# A nanobody against a SPOR domain-containing protein

The site on this SPOR domain-containing protein from Eubacteriales poses a problem of mixed chemistry. Strands and loops set aromatic and aliphatic side chains beside charged groups and accessible backbone. A binder has to cover the greasy patches without burying polar atoms that have no partner.

Target sequence: MPGSKVTDDGYVRGYYFKIPKDASDRRLTQININGGDYHVFGIRLGDSVEQAAEKLKQRGYKRTKSMEDIYREGIHRTRFQKELVIIDLQTEMNSQIIKGISVLTDYP

Starting nanobody (VHH): QVQLQESGGGLVQAGGSLRLSCAASGNTSSLYSMGWYRQAPGKEREFVAAISFGGSTKYADSVKGRFTISRDNAKNTVYLQMNSLKPEDTAVYYCASNKGFYWGQGTQVTVSS

Here is the predicted structure of the unmutated complex.
Amino acid sequence: MPGSKVTDDGYVRGYYFKIPKDASDRRLTQININGGDYHVFGIRLGDSVEQAAEKLKQRGYKRTKSMEDIYREGIHRTRFQKELVIIDLQTEMNSQIIKGISVLTDYP
Amino acid sequence: QVQLQESGGGLVQAGGSLRLSCAASGNTSSLYSMGWYRQAPGKEREFVAAISFGGSTKYADSVKGRFTISRDNAKNTVYLQMNSLKPEDTAVYYCASNKGFYWGQGTQVTVSS
């Protein structure tokens, strides 16, 4: 299980993953934003996926089609990637309003 | 949330080959990296191979040139092709995703001399 840290307001959680050969070497590889007035590239909770896509496109991100979209309890993820950085935008089903943002580093 | 199921383990003679599969089900849209670890009796679990969502790979030194990891993102499945197997490769092989956030139950690989 990865370690994690959360901001004092409880809205932003960072995950630190071990490299198995060197269990002492943990790296921040995932950040989840689930509330508050935080933003990534000017994208914040409450923005539409269309607004976010435009900002991400201007920065060279591409929406991927290789992810299977699986709805769970009305949750949908839209994934963008540029090089090693993945940005996932979480919405409720049938909504374009962003309720969560994940930033991932795509190292193996 | 996410279930990982390994298959393809078994008994094989030294020098032989096996192909392991790991199928992911559940909330698979959250997955990005996938990989394999192994644990021999009385030893610590060790990294074997991993593959990123974009296809970049990493291998433990002990398996480089003999093992190949690949993935099919459309099927949410990762594969480990194991060639030139040695008795030292005998272990339970575990599939893991998101750098060990999710784990399978493991599949036994036994390499006889």
């Amino acid at each position: 299980m990865p370690g994690s840290k959360v901001t004092d307001d409880g809205y932003v959680r960072g995950y630190y993953f071990k490299i198995p050969k060197d269990a002492s070497d943990r790296r921040l590889t995932q950040i989840n934003i689930n509330g508050g007035d935080y933003h990534v590239f000017g994208i914040r909770l409450g923005d539409s996926v269309e607004q976010a896509a435009e900002k991400l496109k201007q920065r060279g991100y591409k929406r991927t089609k290789s992810m299977e979209d699986i709805y769970r309890e009305g949750i949908h993820r839209t994934r963008f990637q540029k090089e090693l950085v993945i940005i996932d935008l979480q919405t409720e089903m049938n909504s374009q309003i962003i309720k969560g943002i994940s930033v991932l580093t795509d190292y193996p | 949330q996410v279930q990982l199921q390994e298959s393809g383990g078994g008994l094989v003679q030294a020098g032989g080959s096996l192909r392991l599969s790991c199928a992911a089900s559940g909330n698979t849209s959250s997955l990005y990296s996938m990989g394999w670890y192994r644990q021999a009796p009385g030893k610590e679990r060790e990294f074997v191979a991993a593959i990123s969502f974009g296809g970049s790979t990493k291998y433990a030194d002990s398996v480089k040139g003999r093992f190949t990891i690949s993935r099919d993102n459309a099927k949410n499945t990762v594969y480990l092709q194991m060639n030139s197997l040695k008795p030292e490769d005998t272990a339970v092989y575990y599939c893991a995703s998101n750098k060990g956030f999710y784990w399978g139950q493991g599949t036994q690989v036994t390499v006889s001399s």

All structures here are predicted, and each outcome is inferred from the modelled interface rather than measured. Residues are numbered sequentially along each chain, not by an antibody scheme. Each round mutates the reference, the best design so far, and is judged against it. Mutations come in pairs, so their individual effects generally cannot be separated.

## CDR1 and the target's strands

Round 1 makes Asn27Gln + Tyr32Phe, both in CDR1, and computed binding goes down. In the starting design, Asn27 hydrogen-bonds to target Arg77 and Tyr32 rests against target Leu104. Glutamine moves the amide farther out, while phenylalanine keeps the ring but drops the hydroxyl. Even these conservative changes leave the model without a reliable pose, and the starting design remains the reference.

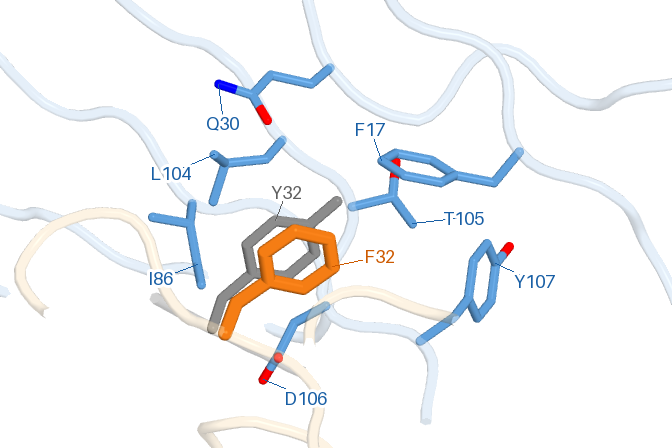
Tyr32Phe near target Leu104, Thr105 and Asp106, with the old side chain gray, the new one orange and target residues blue. The close-ups each come from a single predicted structure, whose polar contacts are dashed; the text counts only contacts that most of the models share.

Round 2, Tyr32His + Ser33Asn in CDR1, is predicted to impair binding greatly. Histidine offers target Leu104 a smaller, more polar ring, which may cover it poorly. Asparagine adds bulk where Ser33 only grazes target Tyr107. No dependable complex emerges, and the pair is dropped.

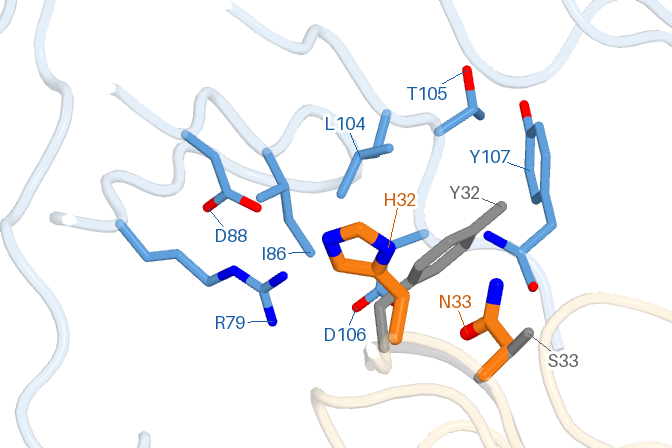
Tyr32His + Ser33Asn laid onto the reference pose, near target Leu104, Asp106 and Tyr107.

With Leu31Phe + Phe101Asp in round 3, computed binding falls. Leu31 in CDR1 uses its backbone to bond with target Arg79, whereas Phe101 in CDR3 lies against target Pro2 and Tyr15. The variant's placement is uncertain, but replacing a ring with a carboxylate on that largely nonpolar patch is a plausible cost. Neither mutation is kept.

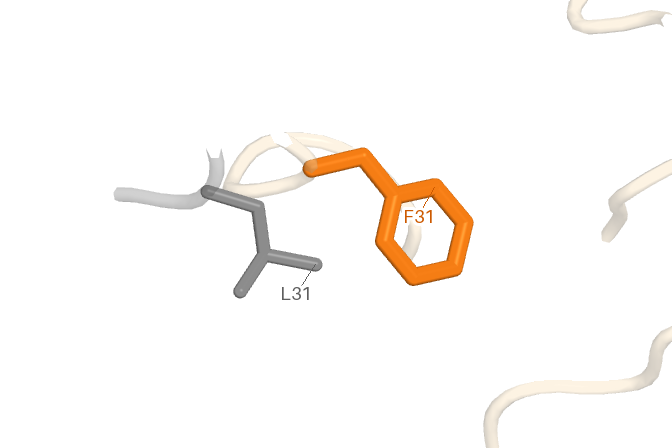
Leu31Phe, with no target residue close enough to be drawn.

## The segment around target Asp106

Round 4 combines Phe53Ser in CDR2 with Lys99Asn in CDR3, and is predicted to improve binding greatly. Phe53 lay against target Arg79 and Ile86 and made a backbone hydrogen bond to target Asp106. Serine gives up the packing, keeps the backbone bond and adds a bond from its hydroxyl to Asp106. Lys99 reached the backbone of target Tyr107 and Pro108; the shorter asparagine bonds instead to the backbone and side chain of target Thr105, still packing against target Phe17 and Thr29.

The pose shifts as well. Binder Ser29 and Leu31 lose their hydrogen bonds to the target arginines, while Asn27 settles against target Ile70, and the backbones of Ser29 and Ser30 bond to target Lys65 and Arg79, respectively. Short polar side chains probably let the binder seat better along this segment. The variant becomes the reference.

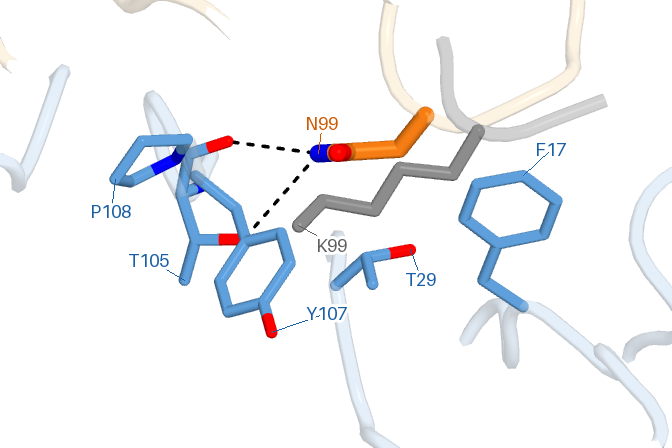
Lys99Asn among target Phe17, Thr29, Thr105, Tyr107 and Pro108.

Round 5 brings Ser30Asp + Phe101Leu, and computed binding drops sharply. Ser30 in CDR1 touches target Ile70 besides bonding to target Arg79, so aspartate could put a charge against a hydrocarbon. Leucine stays nonpolar but lacks the flat face that Phe101 presents to target Pro2, Tyr15 and Gln30. With no reliable pose, either explanation is tentative. The reference stands.

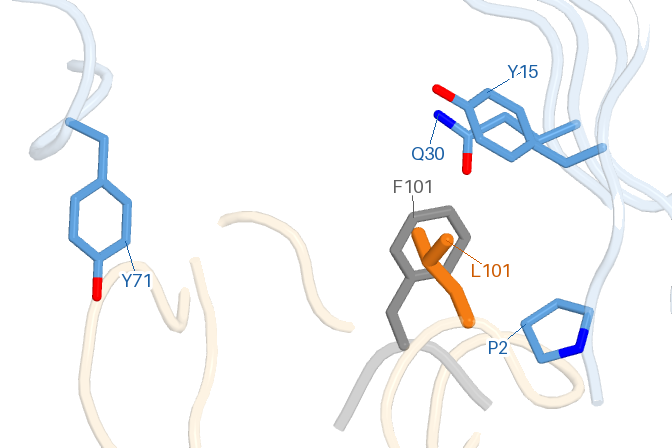
Phe101Leu beside target Pro2, Tyr15, Gln30 and Tyr71.

Ser53Thr + Lys58Gln, both in CDR2, leaves computed binding essentially unchanged in round 6. Threonine preserves the hydrogen bonds to target Asp106 and adds some packing there. Glutamine still lies on target Pro108 and removes a positive charge close to target Arg27. Elsewhere, binder Ser52 gains contact with Pro108 while binder Tyr102 leaves target Ile70. The gains and losses may cancel, and the pair is not adopted.

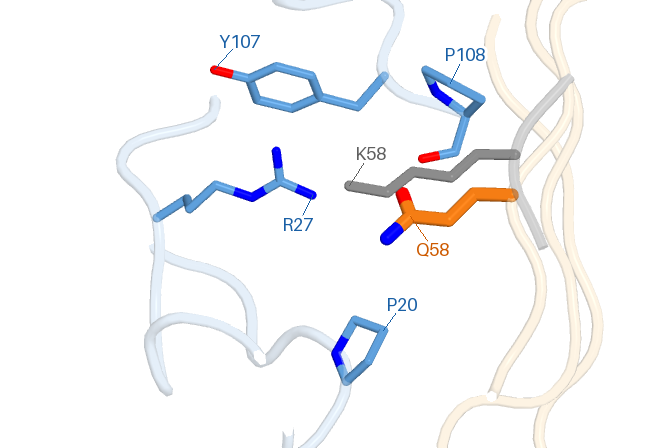
Lys58Gln near target Pro20, Arg27, Tyr107 and Pro108.

In round 7, Tyr32Ser + Ser52Met is predicted to impair binding severely. Tyr32 in CDR1 now spans target Ile86, Leu104, Thr105 and Asp106, far more surface than serine could cover. In CDR2, a long methionine replaces a serine that sits directly against target Asp106. A gap at one position and crowding at the other could explain the lack of a trustworthy pose. Both mutations are discarded.

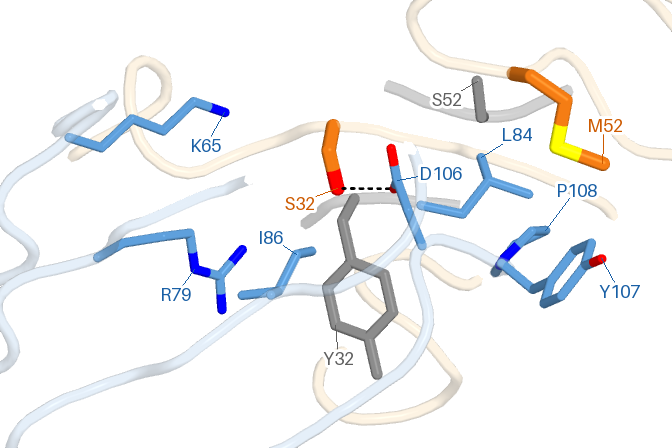
Tyr32Ser + Ser52Met near target Arg79, Ile86, Leu104 and Asp106.

## CDR2 and the rim of the site

Round 8 introduces Ala50Leu + Ser56Tyr in CDR2, and computed binding declines. Ala50 touches target Pro108, and Ser56 only brushes target Leu84 and Pro108. The larger residues reach more: leucine meets target Leu84, Tyr107 and Pro108, and tyrosine meets target Glu83 and Leu84. The binder docks differently, however, which suggests that the new packing comes at the expense of the overall fit. The reference is retained.

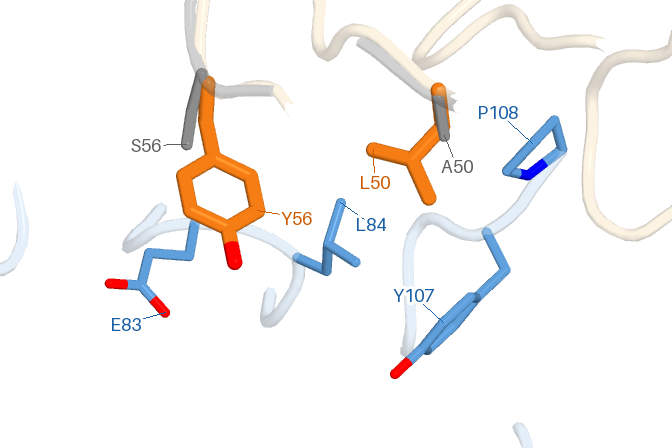
Ala50Leu + Ser56Tyr near target Glu83, Leu84, Tyr107 and Pro108, with the old binder laid onto the new pose.

For Asn27Leu + Ser52Lys in round 9, computed binding goes down steeply. Leucine might seem suited to target Ile70, the partner of Asn27 in CDR1, and lysine to target Asp106, the partner of Ser52 in CDR2. Yet the binder takes another pose, in which neither holds a lasting contact. Like methionine, lysine may be too long for position 52. The pair is set aside.

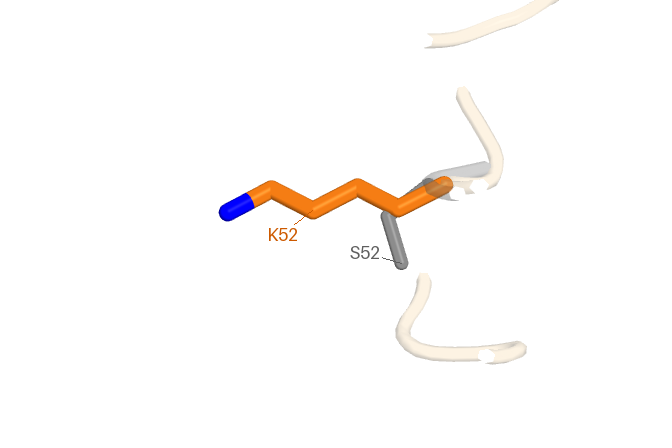
Ser52Lys with the old binder laid onto the new pose and no target residue near enough to draw.

## CDR3 and its neighbouring loops

Round 10 pairs Ser33Arg with Asn99Asp and is predicted to impair binding strongly. Ser33 in CDR1 fits against target Asp106 and bonds to it through the backbone, probably leaving little room for arginine despite the complementary charge. In CDR3, aspartate matches the shape of Asn99 but cannot donate a side-chain hydrogen bond to target Thr105, and would bring charge near target Phe17. The model finds no firm pose, and the reference holds.

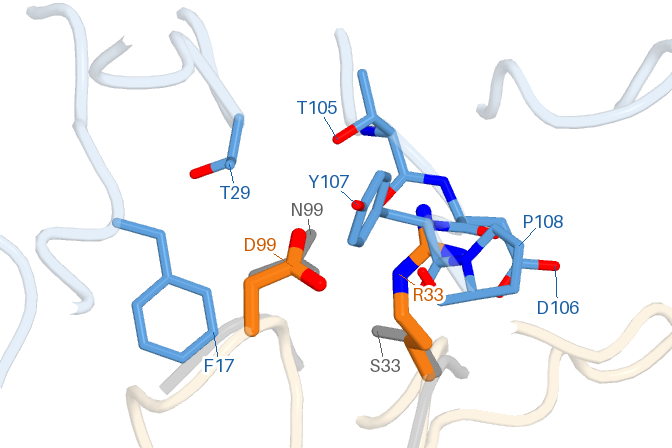
Ser33Arg + Asn99Asp laid onto the reference pose, near target Phe17, Thr105 and Asp106.

Asn27Asp + Ser29Val, the CDR1 pair of round 11, lowers computed binding. Position 27 loses target Ile70, and position 29 loses its backbone bond to target Lys65. Binder Tyr32 also slips off target Ile86 and Thr105, and the bond to target Arg79 passes from binder Ser30 to Leu31. New contacts from binder Ser33 to target Asp106 and Ser52 to target Pro108 apparently do not compensate. Side chains can thus affect even backbone contacts, perhaps by reshaping the loop. Neither mutation is carried forward.

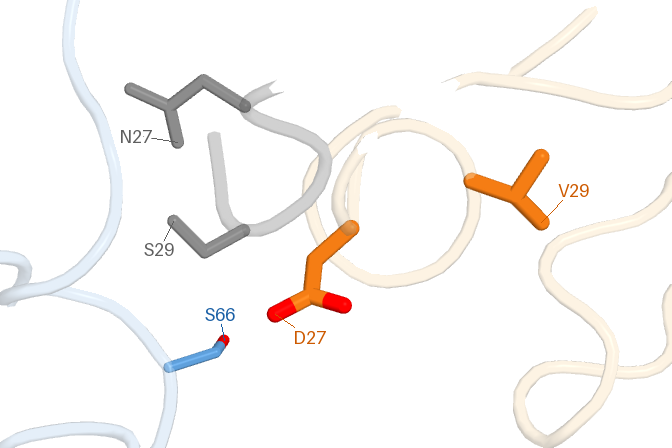
Asn27Asp + Ser29Val near target Ser66, with the old binder laid onto the new pose.

Round 12 places Gly100Val + Tyr102Val in CDR3, and computed binding falls a long way. Gly100 skims target Met1, Pro2 and Phe17, and a branched residue there may restrict the loop. Tyr102 lies on target Ile70 and hydrogen-bonds to target Tyr71, a dual role that valine cannot fill. The docking is unresolved and the variant is dropped.

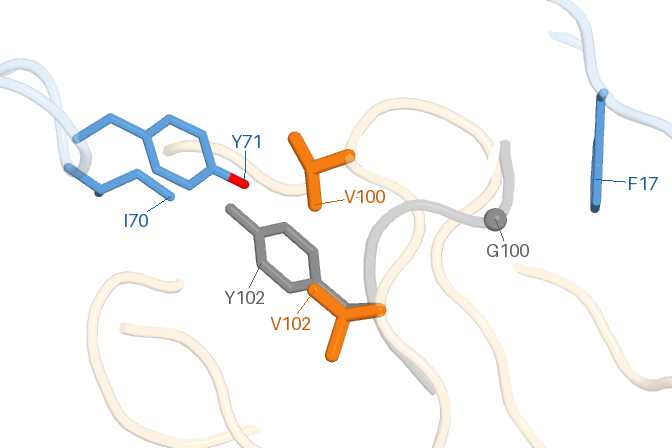
Gly100Val + Tyr102Val laid onto the reference pose, near target Phe17, Ile70 and Tyr71.

In round 13, Ser33Gly + Asn99Trp is predicted to impair binding greatly. Glycine removes the CDR1 side chain that touches target Asp106. Tryptophan could in principle stack on target Phe17, but it is much bulkier than the amide that bonds to target Thr105. No credible pose results, so the reference is unchanged.

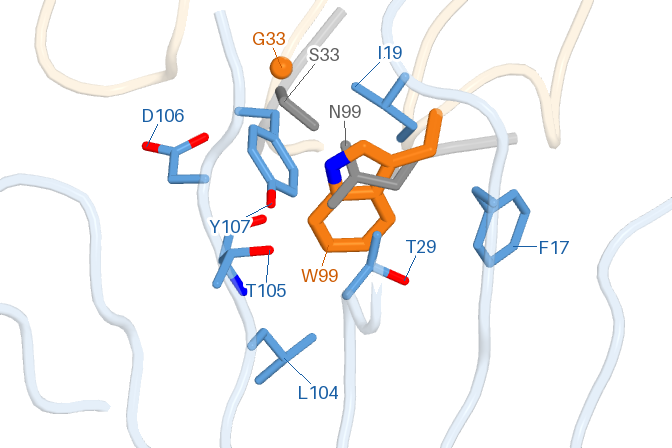
Ser33Gly + Asn99Trp among target Phe17, Thr29, Thr105 and Asp106.

Round 14 makes Ile51Pro + Tyr102Arg, and computed binding drops heavily. Ile51 in CDR2 hardly reaches target Pro108, so any harm from proline more likely concerns the nanobody's own strand, which loses a backbone donor. Arginine replaces the ring on target Ile70 and Tyr71 with a flexible, charged chain. The complex is poorly defined, and neither mutation stays.

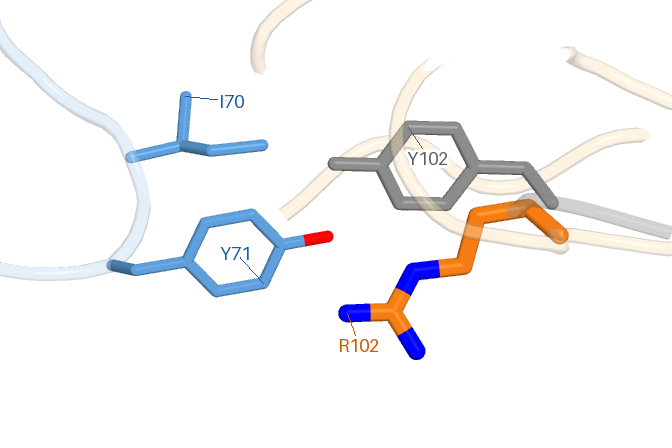
Tyr102Arg laid onto the reference pose, beside target Ile70 and Tyr71.

Ser53Gly + Asn99Phe follows in round 15, with a large fall in computed binding. Glycine lacks the CDR2 hydroxyl that bonds to target Asp106, and phenylalanine lacks the CDR3 amide that bonds to target Thr105. The variant has no dependable pose and is not kept. This supports the importance of the polar groups from round 4, without showing which matters more.

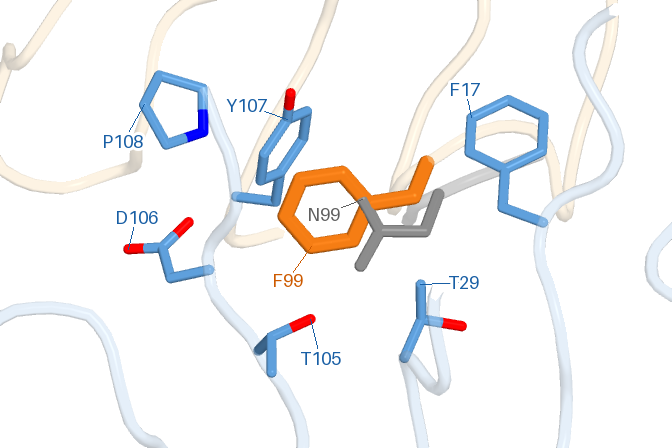
Asn99Phe laid onto the reference pose, near target Phe17, Thr29 and Thr105.

## CDR1 and CDR2 along the target's C-terminus

Round 16, Asn27His + Tyr32Trp in CDR1, is predicted to impair binding severely. Histidine puts a ring where asparagine meets target Ile70, and tryptophan widens the ring lying across target Ile86 and Leu104 to Asp106. The model cannot place this variant with any certainty, and it is discarded. Larger and smaller replacements for Tyr32 have now fared poorly, hinting at a close fit.

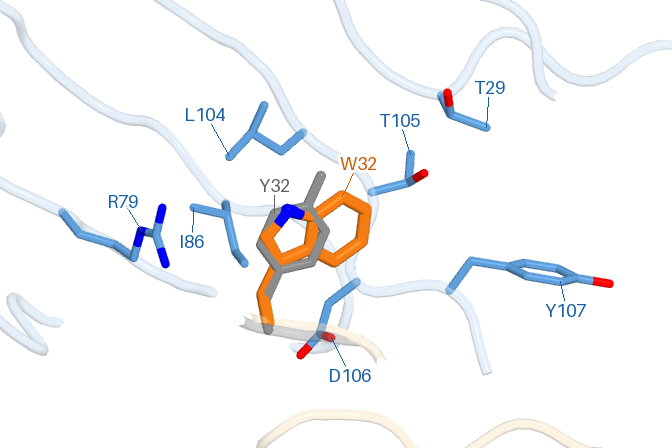
Tyr32Trp laid onto the reference pose, near target Ile86, Leu104, Thr105 and Asp106.

With Ile51Phe + Ser56Val in round 17, computed binding goes far down. Both CDR2 positions are marginal to the interface, Ile51 near target Pro108 and Ser56 near target Leu84 and Pro108. Their contacts do not explain the result or the loss of a reliable pose, though added bulk might distort the loop. The reference stays.

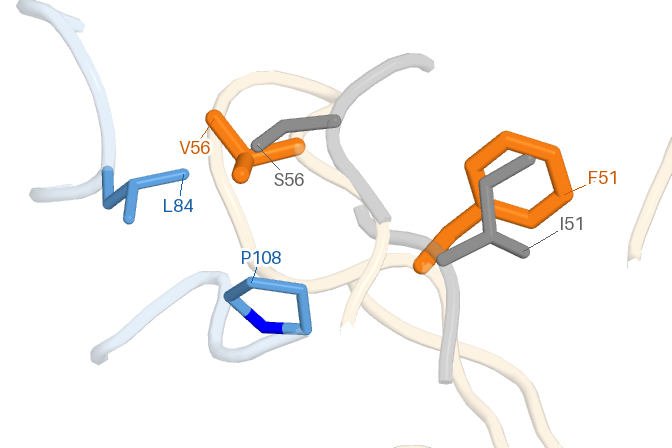
Ile51Phe + Ser56Val laid onto the reference pose, near target Leu84 and Pro108.

Round 18 combines Ser33Tyr with Gly100Ser, and computed binding falls sharply. Tyrosine probably overfills the space between CDR1 and target Asp106. Serine is a modest addition near target Met1, Pro2 and Phe17, but CDR3 may depend on glycine's flexibility. No convincing pose is found, and the pair is dropped.

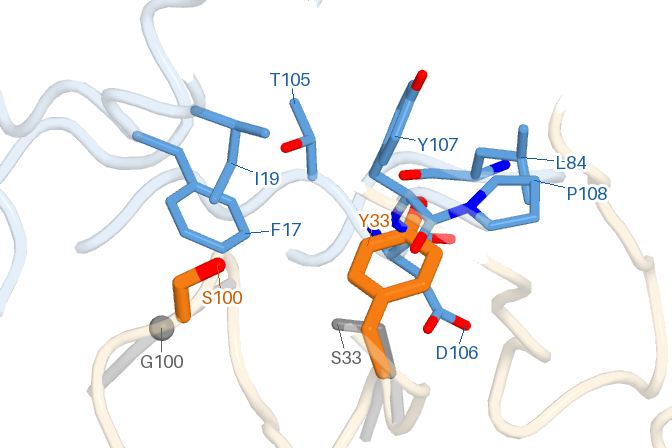
Ser33Tyr + Gly100Ser laid onto the reference pose, near target Phe17, Asp106 and Tyr107.

In round 19, Ser33Thr + Ala50Gly is predicted to improve binding. Threonine in CDR1 keeps serine's packing and backbone bond with target Asp106, and adds a hydrogen bond to the backbone of target Tyr107. Glycine in CDR2 relinquishes most of alanine's contact with target Pro108, while binder Lys58 gains contact with target Asp22. Threonine's methyl may help orient its hydroxyl, and glycine may make room, but the effects are not separated. This variant becomes the reference.

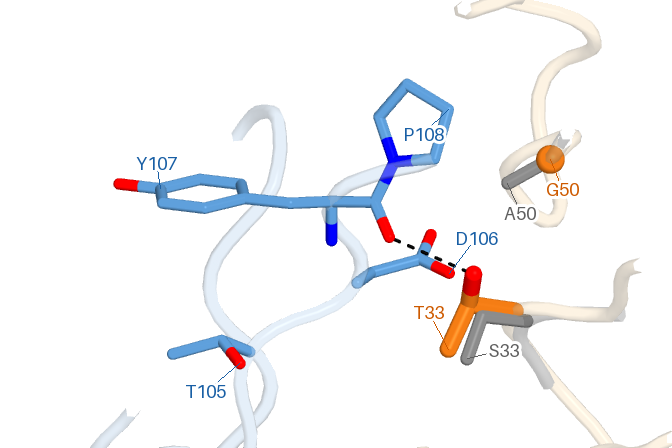
Ser33Thr + Ala50Gly beside target Thr105, Asp106, Tyr107 and Pro108.

## The assembled interface

The best design overall carries Ser33Thr + Ala50Gly + Phe53Ser + Lys99Asn. Its interface is modelled with confidence, and its computed binding is far above that of the start.

Final sequence: QVQLQESGGGLVQAGGSLRLSCAASGNTSSLYTMGWYRQAPGKEREFVAGISSGGSTKYADSVKGRFTISRDNAKNTVYLQMNSLKPEDTAVYYCASNNGFYWGQGTQVTVSS

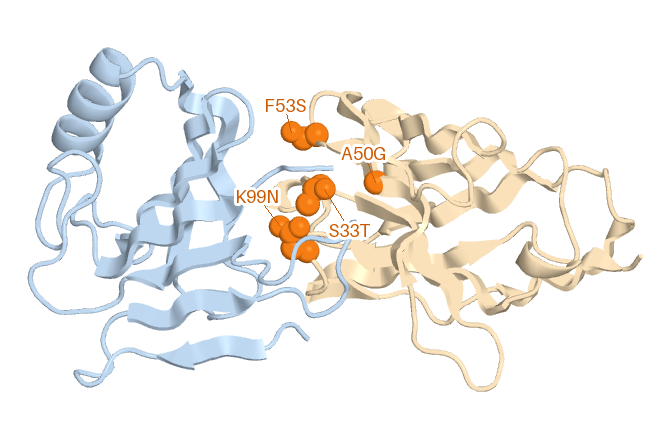
The final complex, with the target pale blue, the binder pale orange and side chains that differ from the start as orange spheres.

## What the target asks of a binder

Along target Thr105 to Tyr107, the predictions favor compact, neutral side chains that can hydrogen-bond: threonine at binder position 33, serine or possibly threonine at 53, and asparagine at 99. They also favor small residues nearby, with glycine at 50 and 100 and serine at 52.

Around this polar centre, the models favor retaining the binder's aromatics: Tyr32 on target Ile86 and Leu104, Phe101 on target Pro2 and Tyr15, and Tyr102 on target Ile70 and Tyr71. Binder Asn27, Ser29 and Ser30 hold the edge at target Glu68, Lys65 and Arg79, and Lys58 forms a salt bridge with target Asp22. Framework residues Tyr37, Arg45, Phe47 and Trp103, never varied here, cover target Phe17, Ile19 and Lys21.

The predictions disfavor long or bulky residues facing target Asp106, even positively charged ones, along with charge or rings at binder position 99, replacement of the contacting aromatics at 32, 101 and 102, and extra hydrophobic bulk in CDR2. As the evidence comes from paired mutations, these preferences are firmer as a pattern than at any single position.